Student: The target is a head-tail adaptor protein from Phyllobacteriaceae: MAREPVDPGRLRTQFALQQLSAAPDAHGGFTEVWTHVAFVWGVVEATGPSEPVRAGDAEPVIARTIVLRADPRVQPAMRLIAGTERFIVGTVHDPDMTGRFLECRVETEVPA

The starting antibody Fv, numbered sequentially along each chain, is: VH: QITLKESGPTLVKPTQTLTLTCTFSGFSMSDDDALVSWIRQPPGKALEWLASINPNDIKAYNPSLKSRLTVTKDTSKNQVVLTMTNMDPVDTATYYCARVDDPTFDYWGQGTLVTVSS VL: DIQMTQSPSSLSTSVGDRVTITCRASQDITDQLAWYQQKPGKAPKLLIYDADSLESGVASRFSGSGSGTDFTFTISSLQPEDVATYFCQQTLDSPATFGQGTKLEIK

This is the structural model for those sequences.
Amino acid sequence: MAREPVDPGRLRTQFALQQLSAAPDAHGGFTEVWTHVAFVWGVVEATGPSEPVRAGDAEPVIARTIVLRADPRVQPAMRLIAGTERFIVGTVHDPDMTGRFLECRVETEVPA
Amino acid sequence: QITLKESGPTLVKPTQTLTLTCTFSGFSMSDDDALVSWIRQPPGKALEWLASINPNDIKAYNPSLKSRLTVTKDTSKNQVVLTMTNMDPVDTATYYCARVDDPTFDYWGQGTLVTVSS
Amino acid sequence: DIQMTQSPSSLSTSVGDRVTITCRASQDITDQLAWYQQKPGKAPKLLIYDADSLESGVASRFSGSGSGTDFTFTISSLQPEDVATYFCQQTLDSPATFGQGTKLEIK
């Protein structure tokens, strides 16, 4: 079914888009670091309830929907930073088939 | 009221390093959505984006100039600083700082002309 | 980098006339285009974003249209205070790139 057109008005939240890469550490191995890809603009939509399917005492992961201005560099597994919030991109799709916006299902990154 | 103002030298000799300061008010680099950019305009030519910096100290640079540019900030002073090394006469331009909102530049400083000559 | 080609480079016309300026992108940028006005000795002022959306406080005689690679900026009835240079910016991709501008004068 066709989705309703997105009309987010002017997208006001600035995100820093990052991708994970490997960098040498001081011990002859590698560590994962986030590297900057682009600044992108969007809005965080209403919280969708999501309960992670995990055994034990794992902290719940909070799912969010972020609508971004279209940017071909946005891909799954990337990170979006807004202030103190850090989001991992899960899925990315065009919500209204116009090529103007991306709708991202994201989850809050749990501190390591 | 949001304002920005550029300051620094107006005359630089070839090979010298240019340092420009943007002082702004009406917003803070502690605001999550702040993004401050440097843009230049050579006389009679198109504007050229140089660098941007956000509250998380994340920086972006024009790839064609990246090796010559450094952008930093001082949040407590409401300042963003651009450093550009190895200046050449072709770098003569008006240099602006501007705030970014929804990938447009919605507030600009008045600009400062920097002339590079012997 | 996305190249922005703007035409004409200058234009001289009369108060009350319709003004049309065009901007062409080197690749499809959807509707991600902005228009700016720059008066002599002053910083640019944003007029239009997303190709056709008027910035708050901008007079309704200004408008934009287009999508893909070809875009048009229009002043429906030129006023004396509209003497300026006008230029476009693509907002799709980094680095931000700009048209070289159109200098508008009154006859």
């Amino acid at each position: 079914m066709a989705r309703e057109p997105v009309d987010p008005g002017r997208l006001r939240t600035q995100f820093a888009l990052q991708q994970l890469s490997a960098a040498p550490d001081a011990h002859g191995g590698f560590t994962e670091v986030w590297t900057h890809v682009a600044f992108v603009w969007g809005v965080v939509e209403a919280t969708g309830p999501s309960e992670p399917v995990r055994a034990g005492d794992a902290e719940p992961v909070i799912a969010r929907t972020i609508v971004l201005r279209a940017d071909p560099r946005v891909q799954p597994a990337m990170r979006l930073i807004a202030g103190t919030e850090r989001f991992i991109v899960g899925t990315v799709h065009d919500p209204d088939m116009t090529g103007r916006f991306l709708e991202c299902r994201v989850e809050t990154e749990v501190p390591a | 009221q949001i304002t920005l103002k550029e300051s620094g030298p107006t005359l630089v000799k070839p090979t010298q390093t240019l340092t420009l300061t943007c002082t702004f008010s009406g917003f803070s680099m502690s605001d999550d959505d702040a993004l401050v950019s440097w843009i230049r305009q050579p006389p009679g030519k198109a504007l050229e984006w140089l660098a941007s910096i956000n509250p998380n100290d994340i920086k972006a640079y024009n790839p064609s100039l990246k090796s010559r540019l450094t952008v930093t900030k001082d949040t407590s002073k409401n300042q963003v600083v651009l450093t550009m090394t190895n200046m050449d006469p072709v770098d003569t331009a008006t240099y602006y700082c501007a705030r970014v909102d929804d990938p447009t530049f919605d507030y600009w400083g008045q600009g400062t002309l920097v002339t590079v000559s012997s | 980098d996305i190249q922005m080609t703007q035409s004409p480079s200058s234009l001289s016309t009369s108060v009350g006339d319709r003004v049309t300026i065009t901007c062409r992108a080197s690749q499809d940028i959807t509707d991600q285009l902005a228009w700016y006005q720059q008066k002599p000795g002053k910083a640019p002022k944003l007029l239009i974003y997303d190709a056709d959306s008027l910035e708050s406080g901008v007079a309704s005689r200004f408008s934009g249209s287009g999508s893909g690679t070809d875009f048009t900026f229009t002043i429906s009835s030129l006023q004396p205070e509209d003497v300026a240079t006008y230029f476009c910016q693509q907002t799709l991709d980094s680095p931000a790139t700009f048209g070289q501008g159109t200098k508008l004068e009154i006859k």

Tutor: All structures and binding effects here are computed predictions, not experimental measurements.

Student: Is the first candidate, VH I58P, affinity-enhancing, affinity-reducing or affinity-neutral?

Tutor: Strongly affinity-reducing, by prediction. In CDR-H2, Ile58 rests against target Ala16, His36 and Phe39, whereas proline yields no reliable binding arrangement. It probably fills that patch poorly and may distort the backbone. The start remains our working design.

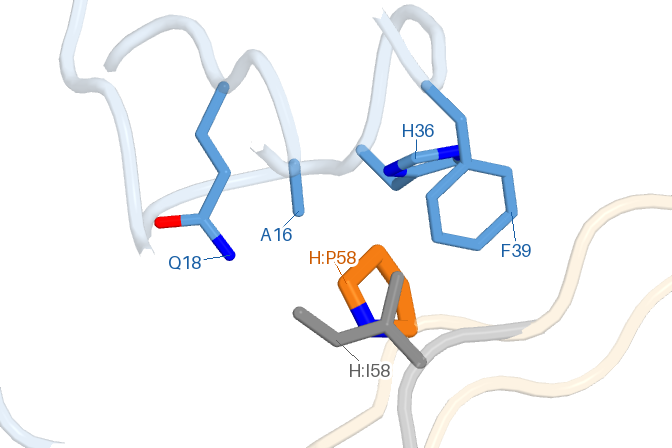
VH I58P by target Ala16, His36 and Phe39, with the old side chain gray, the new orange and the target's residues blue. In every panel, a dashed line is a polar contact in that particular model; only those that persist from model to model count as bonds in the text.

Student: True or false: VH I58T would boost affinity.

Tutor: False; predicted affinity falls steeply. Threonine branches like isoleucine, but the complex cannot be placed with confidence. A shorter, polar side chain likely covers target Ala16 and Phe39 less well.

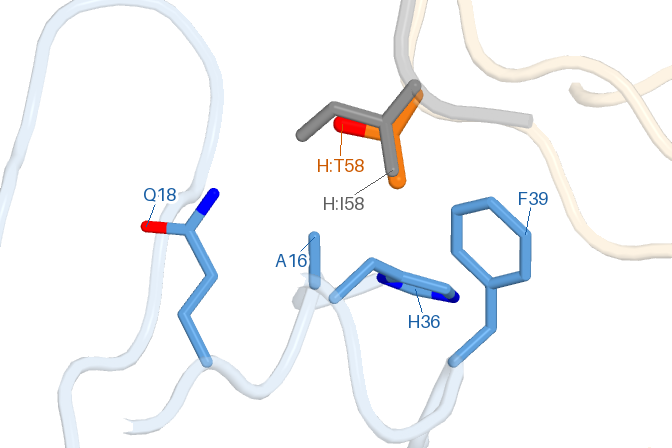
VH I58T, overlaid on the earlier pose by target Ala16, His36 and Phe39.

Student: If we swap in VH N56D, does the binder hold on any differently?

Tutor: Yes, it is predicted to lose much of its hold. Asn56 in CDR-H2 hydrogen-bonds to the backbone of target Gly83, and the variant has no dependable pose. Aspartate adds charge and lacks the amide donor, which that bond may need.

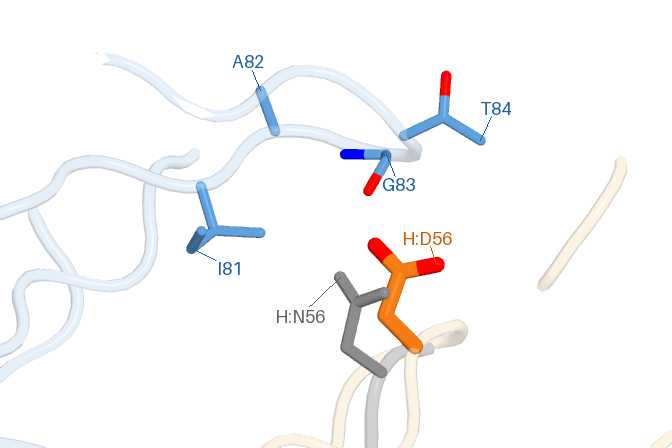
VH N56D near target Ala82 and Gly83.

Student: How would you categorise VH T104E?

Tutor: Affinity-neutral in the model, so threonine stays. This CDR-H3 position goes from no consistent contact to a salt bridge with target Arg10, while VH Pro103 loses touch with target Arg69. The two may cancel.

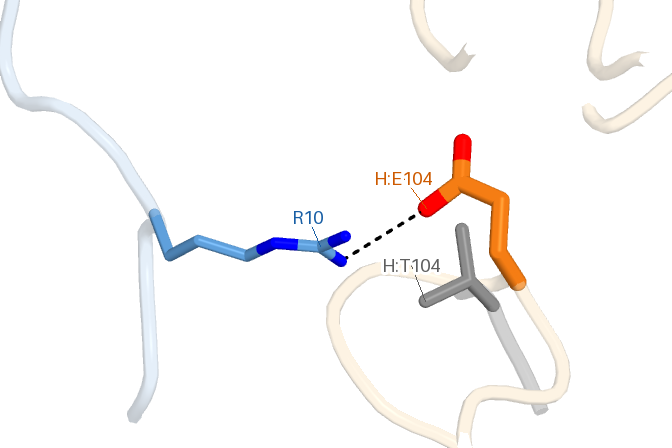
VH T104E beside target Arg10.

Student: True or false: VL Q32R would raise affinity.

Tutor: True, predicted affinity goes up, and this becomes the working design. Both CDR-L1 side chains lie against target Arg69, and arginine brings a like charge close, so local chemistry doesn't explain it. Shifts elsewhere might: VH Asp102 gains packing with target Trp41 and Arg69, and VH Asn56 with Gly83, though VH Pro103 leaves Arg69.

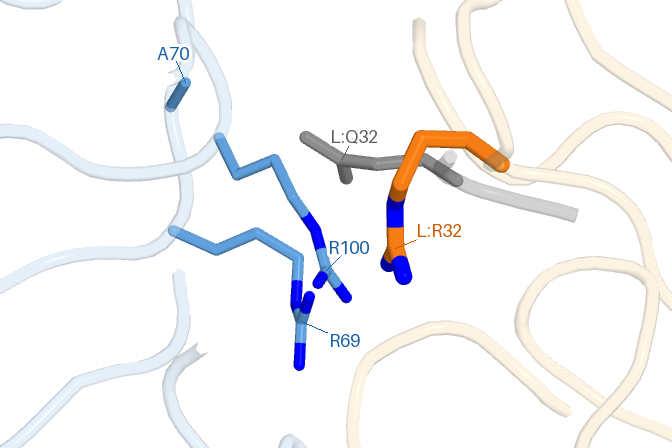
VL Q32R with target Arg69, Ala70 and Arg100.

Student: Does swapping in VH P103N change the hold?

Tutor: Yes, it is expected to hold better, and we keep it. Either CDR-H3 residue leans on target Trp41, and VH Asn56 loses its packing with Gly83, so the contacts give no clear reason. Asparagine may help by freeing the backbone or offering hydrogen bonds.

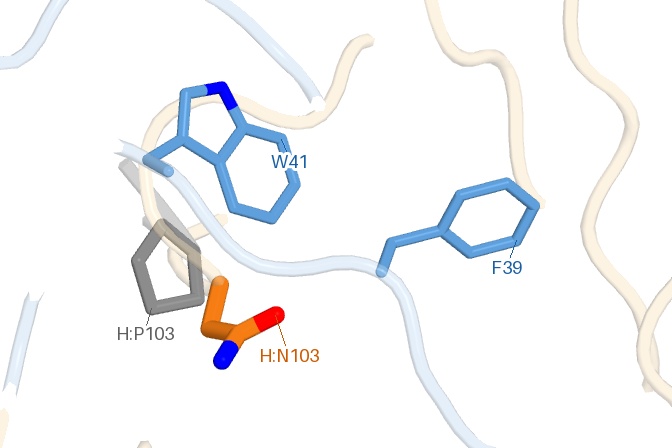
VH P103N by target Phe39 and Trp41.

Student: Which category fits VH A34Y?

Tutor: Affinity-reducing, as computed, so alanine stays. The backbone of Ala34 in CDR-H1 hydrogen-bonds to target Gln14, while tyrosine makes no lasting contact. Its bulk may push that backbone out of position.

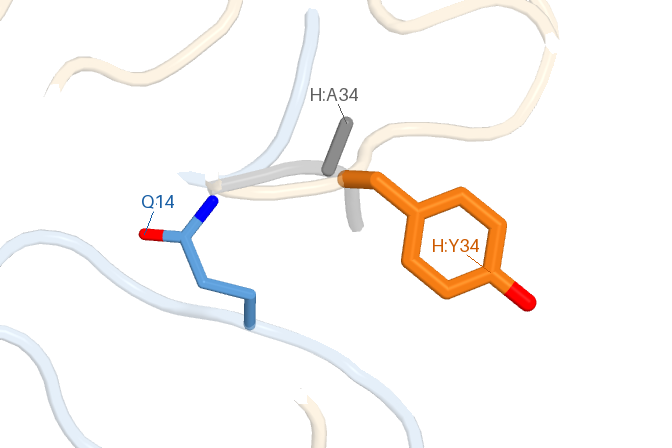
VH A34Y near target Gln14.

Student: True or false: VH I58Y would strengthen binding.

Tutor: False; modelled affinity drops sharply. Isoleucine here touches target Ala16, His36, Phe39 and Ile81, but tyrosine gives no trustworthy complex. Its hydroxyl tip may be hard to accommodate in this largely nonpolar patch.

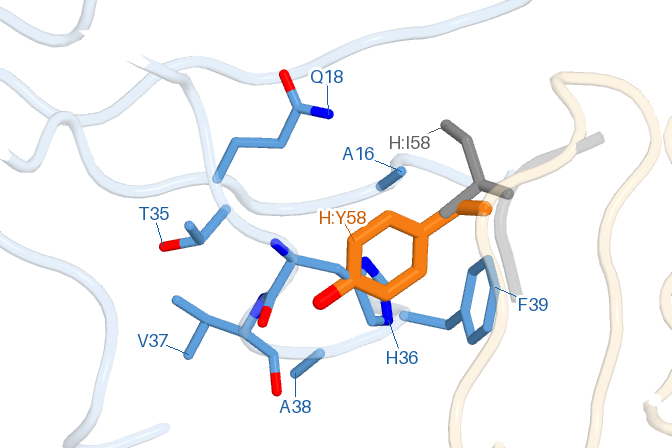
VH I58Y, overlaid on the earlier pose by target Ala16, His36 and Phe39.

Student: With VL D31P, is the hold any different?

Tutor: Not really; it is predicted to be much the same, so we leave it out. Asp31 in CDR-L1 forms a salt bridge with target Arg100, which proline only grazes. That bridge seems dispensable.

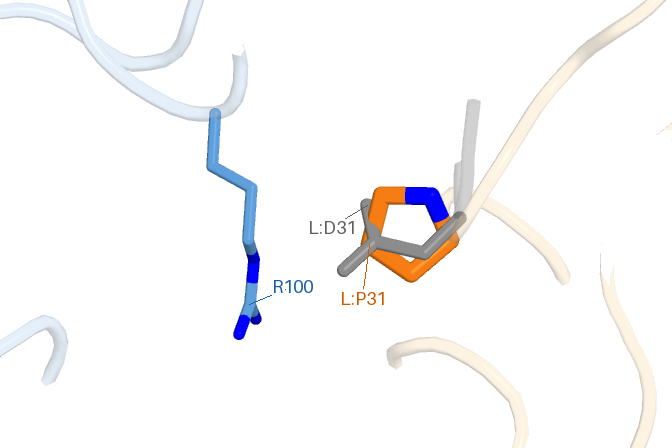
VL D31P beside target Arg100.

Student: Is VL R32P enhancing, reducing or neutral?

Tutor: Affinity-enhancing, by prediction, and it joins the working design. Proline still meets target Arg69, presumably without arginine's repulsion. Target Arg10 gains a backbone hydrogen bond and a salt bridge from VH Asp101, plus packing from VH Asp102. In exchange, Asp102 stops packing against target Trp41 and Arg69, and VL Asp93 loses its bridge to target Arg73.

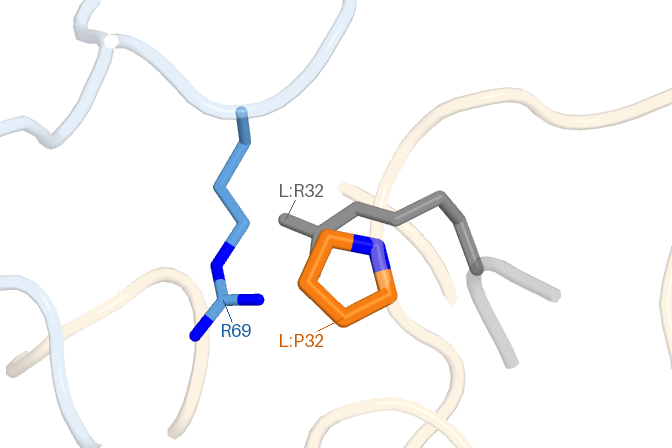
VL R32P next to target Arg69.

Student: True or false: VL T30I would improve affinity.

Tutor: False; computed affinity stays about level, and threonine remains. This CDR-L1 mutation trades packing and a hydrogen bond at target Ala70 for nonpolar contact with Pro72. VL Asp31 gains a bridge to target Arg73, while VH Ala60 leaves Phe39 and VH Asp106 loses its bridge to Arg10, apparently an even exchange.

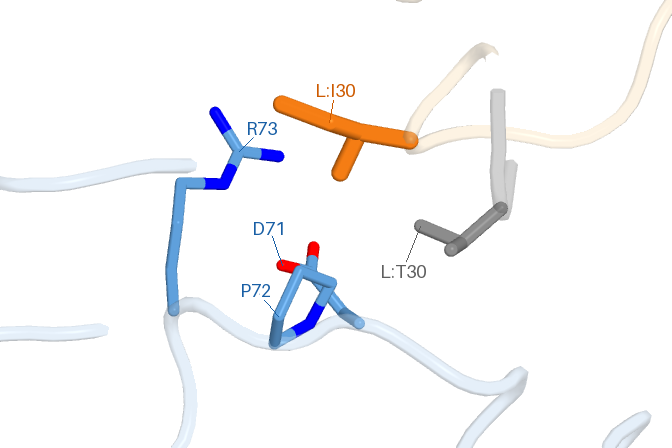
VL T30I by target Pro72 and Arg73, with the old binder overlaid on the new pose.

Student: Would VL Y49Q alter the binder's grip?

Tutor: Yes, the predicted grip weakens, so tyrosine stays. This framework residue lies against target Arg10, whereas glutamine finds no stable partner. VH Asp101 and Asp102 also lose their Arg10 contacts, suggesting the ring positions that arginine for them.

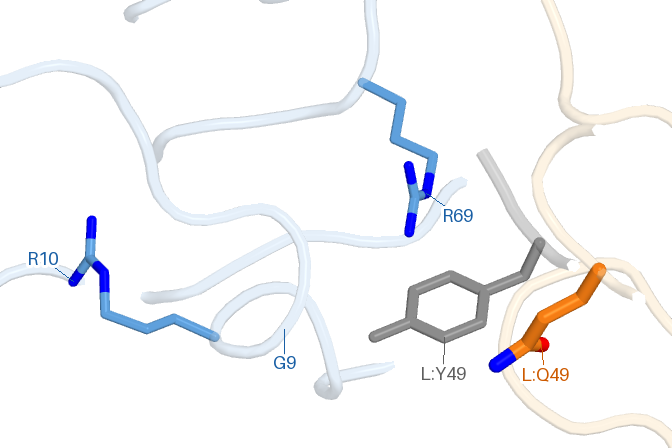
VL Y49Q with target Gly9, Arg10 and Arg69.

Student: How would you classify VH D32K?

Tutor: Affinity-enhancing in the model, and we carry it forward. Aspartate at this CDR-H1 position has no regular contact, but lysine reaches target Gly83. Neighbouring VH Asp33 gains packing with target Thr13 and hydrogen bonds with Gln14, though VH Ala60 leaves Phe39. The benefit may come from a better-seated loop.

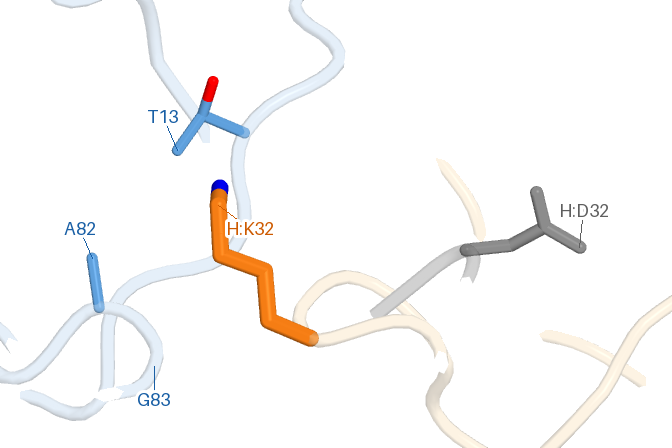
VH D32K by target Thr13 and Gly83, with the old binder overlaid on the new pose.

Student: True or false: VH V100D would boost affinity.

Tutor: False; predicted affinity goes far down. Val100 in CDR-H3 sits against target Trp41, and with aspartate no convincing pose emerges. Burying a charge against that ring is probably costly.

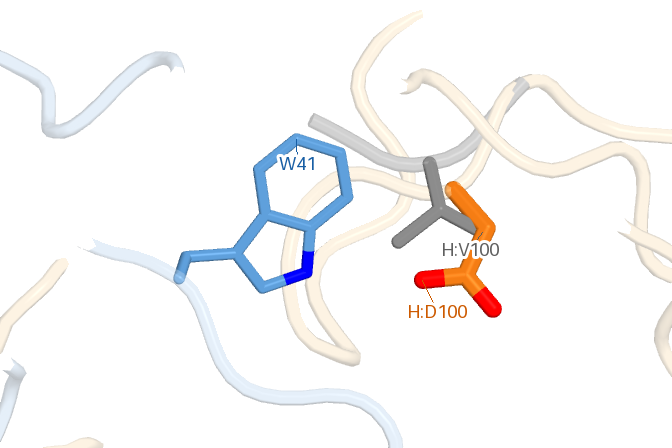
VH V100D, overlaid on the earlier pose by target Trp41.

Student: If we swap in VL S53R, does the hold change?

Tutor: Not really, by prediction, so serine stays. Ser53 in CDR-L2 only brushes target Pro8, while arginine puts a positive charge near target Arg100. A new salt bridge from VH Asp102 to target Arg10 may offset the repulsion.

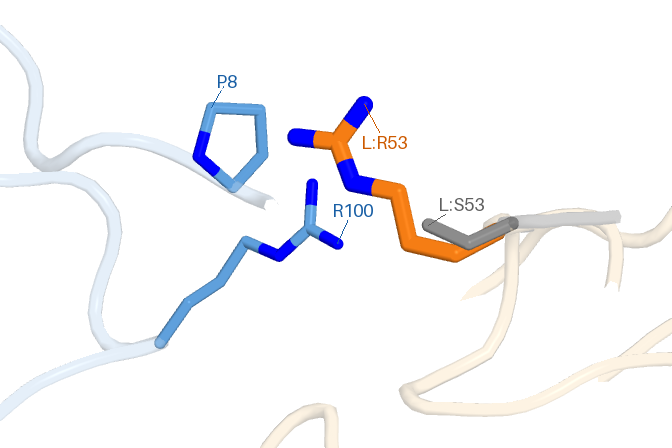
VL S53R near target Pro8 and Arg100.

Student: Where does VH L35I fall: enhancing, reducing or neutral?

Tutor: Strongly affinity-reducing, as modelled. Leu35 in CDR-H1 nestles against target Phe39 and Trp41, while isoleucine leaves the pose uncertain. Both are hydrophobic and equal in size, so the position of the branch probably matters.

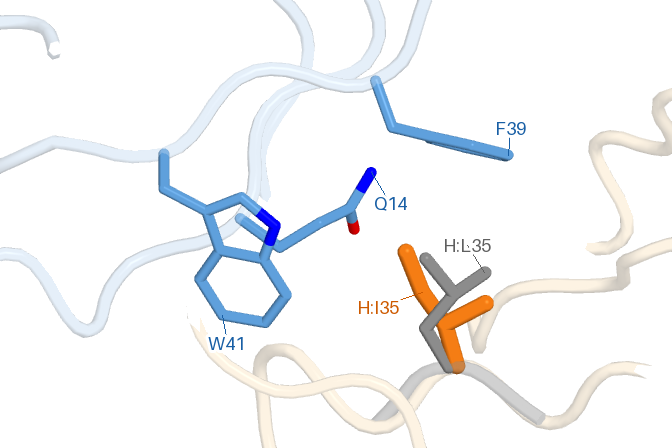
VH L35I with target Gln14, Phe39 and Trp41.

Student: True or false: VH I58F would increase affinity.

Tutor: False; expected affinity is about unchanged, so isoleucine stays. Phenylalanine keeps target Ala16, His36 and Phe39 and adds Gln18 and Ile81. VH Ser52 and Ala60 also reach Phe39, but VL Asp52 loses its bridge to target Arg100. A ring can fit, then, which points to the hydroxyl as tyrosine's problem.

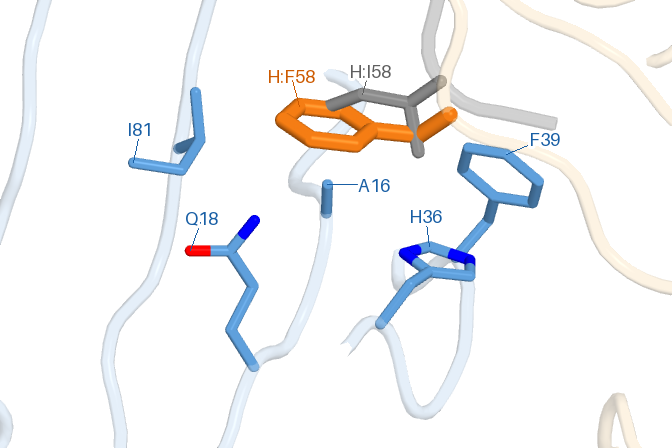
VH I58F among target Ala16, Gln18, His36, Phe39 and Ile81.

Student: Does the VL L92Q variant hold on any differently?

Tutor: Not really; the computed hold is similar, and leucine stays. This CDR-L3 position gives up packing with target Pro72 for a backbone hydrogen bond to Arg73, seemingly of comparable value.

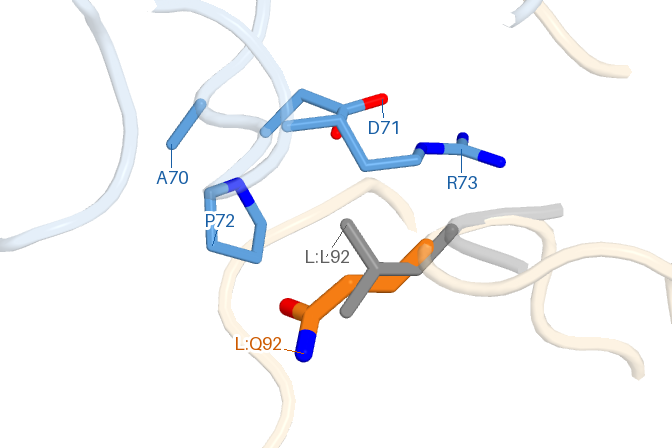
VL L92Q near target Pro72 and Arg73.

Student: Which candidate ranks best overall?

Tutor: The one carrying VH D32K/P103N and VL Q32P, predicted to bind far better than the start, in a confidently modelled pose: VH: QITLKESGPTLVKPTQTLTLTCTFSGFSMSDKDALVSWIRQPPGKALEWLASINPNDIKAYNPSLKSRLTVTKDTSKNQVVLTMTNMDPVDTATYYCARVDDNTFDYWGQGTLVTVSS VL: DIQMTQSPSSLSTSVGDRVTITCRASQDITDPLAWYQQKPGKAPKLLIYDADSLESGVASRFSGSGSGTDFTFTISSLQPEDVATYFCQQTLDSPATFGQGTKLEIK

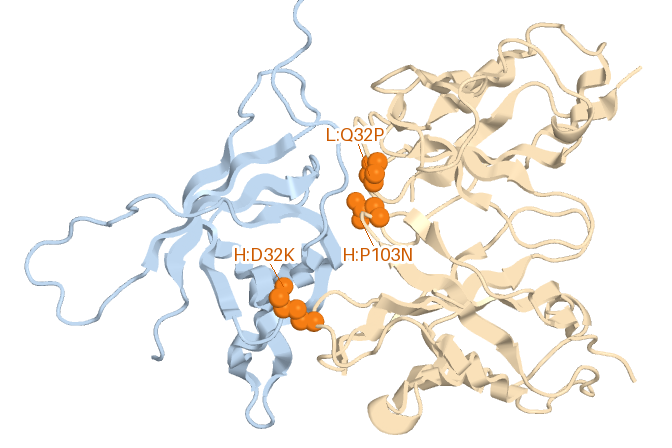
The whole final complex, with the target pale blue, the binder pale orange and side chains differing from the start as orange spheres.

Student: What does this target want from a binder?

Tutor: The predictions favor well-fitted nonpolar side chains over target Phe39 and Trp41: leucine at VH 35, valine at VH 100, and isoleucine or phenylalanine at VH 58. Around them, they favor a small VH Ala34 by target Gln14, VH Lys32 and Asn56 by Gly83, and VH Asn103, which hydrogen-bonds to Trp41 in the final model.

The target's arginines take acidic partners in that model: VH Asp101 for Arg12, VH Asp102 and VL Asp50 for Arg69, VL Asp50 and Asp52 for Arg100, and VL Glu55 for Arg10, which also rests on VL Tyr49. Beside target Arg69, proline is the best option tried at VL 32.

The predictions argue against proline or hydroxyl-bearing residues at VH 58, aspartate at VH 56 or 100, bulk at VH 34, altered branching at VH 35, and removing the ring at VL 49. An extra contact or salt bridge alone does not ensure better predicted binding.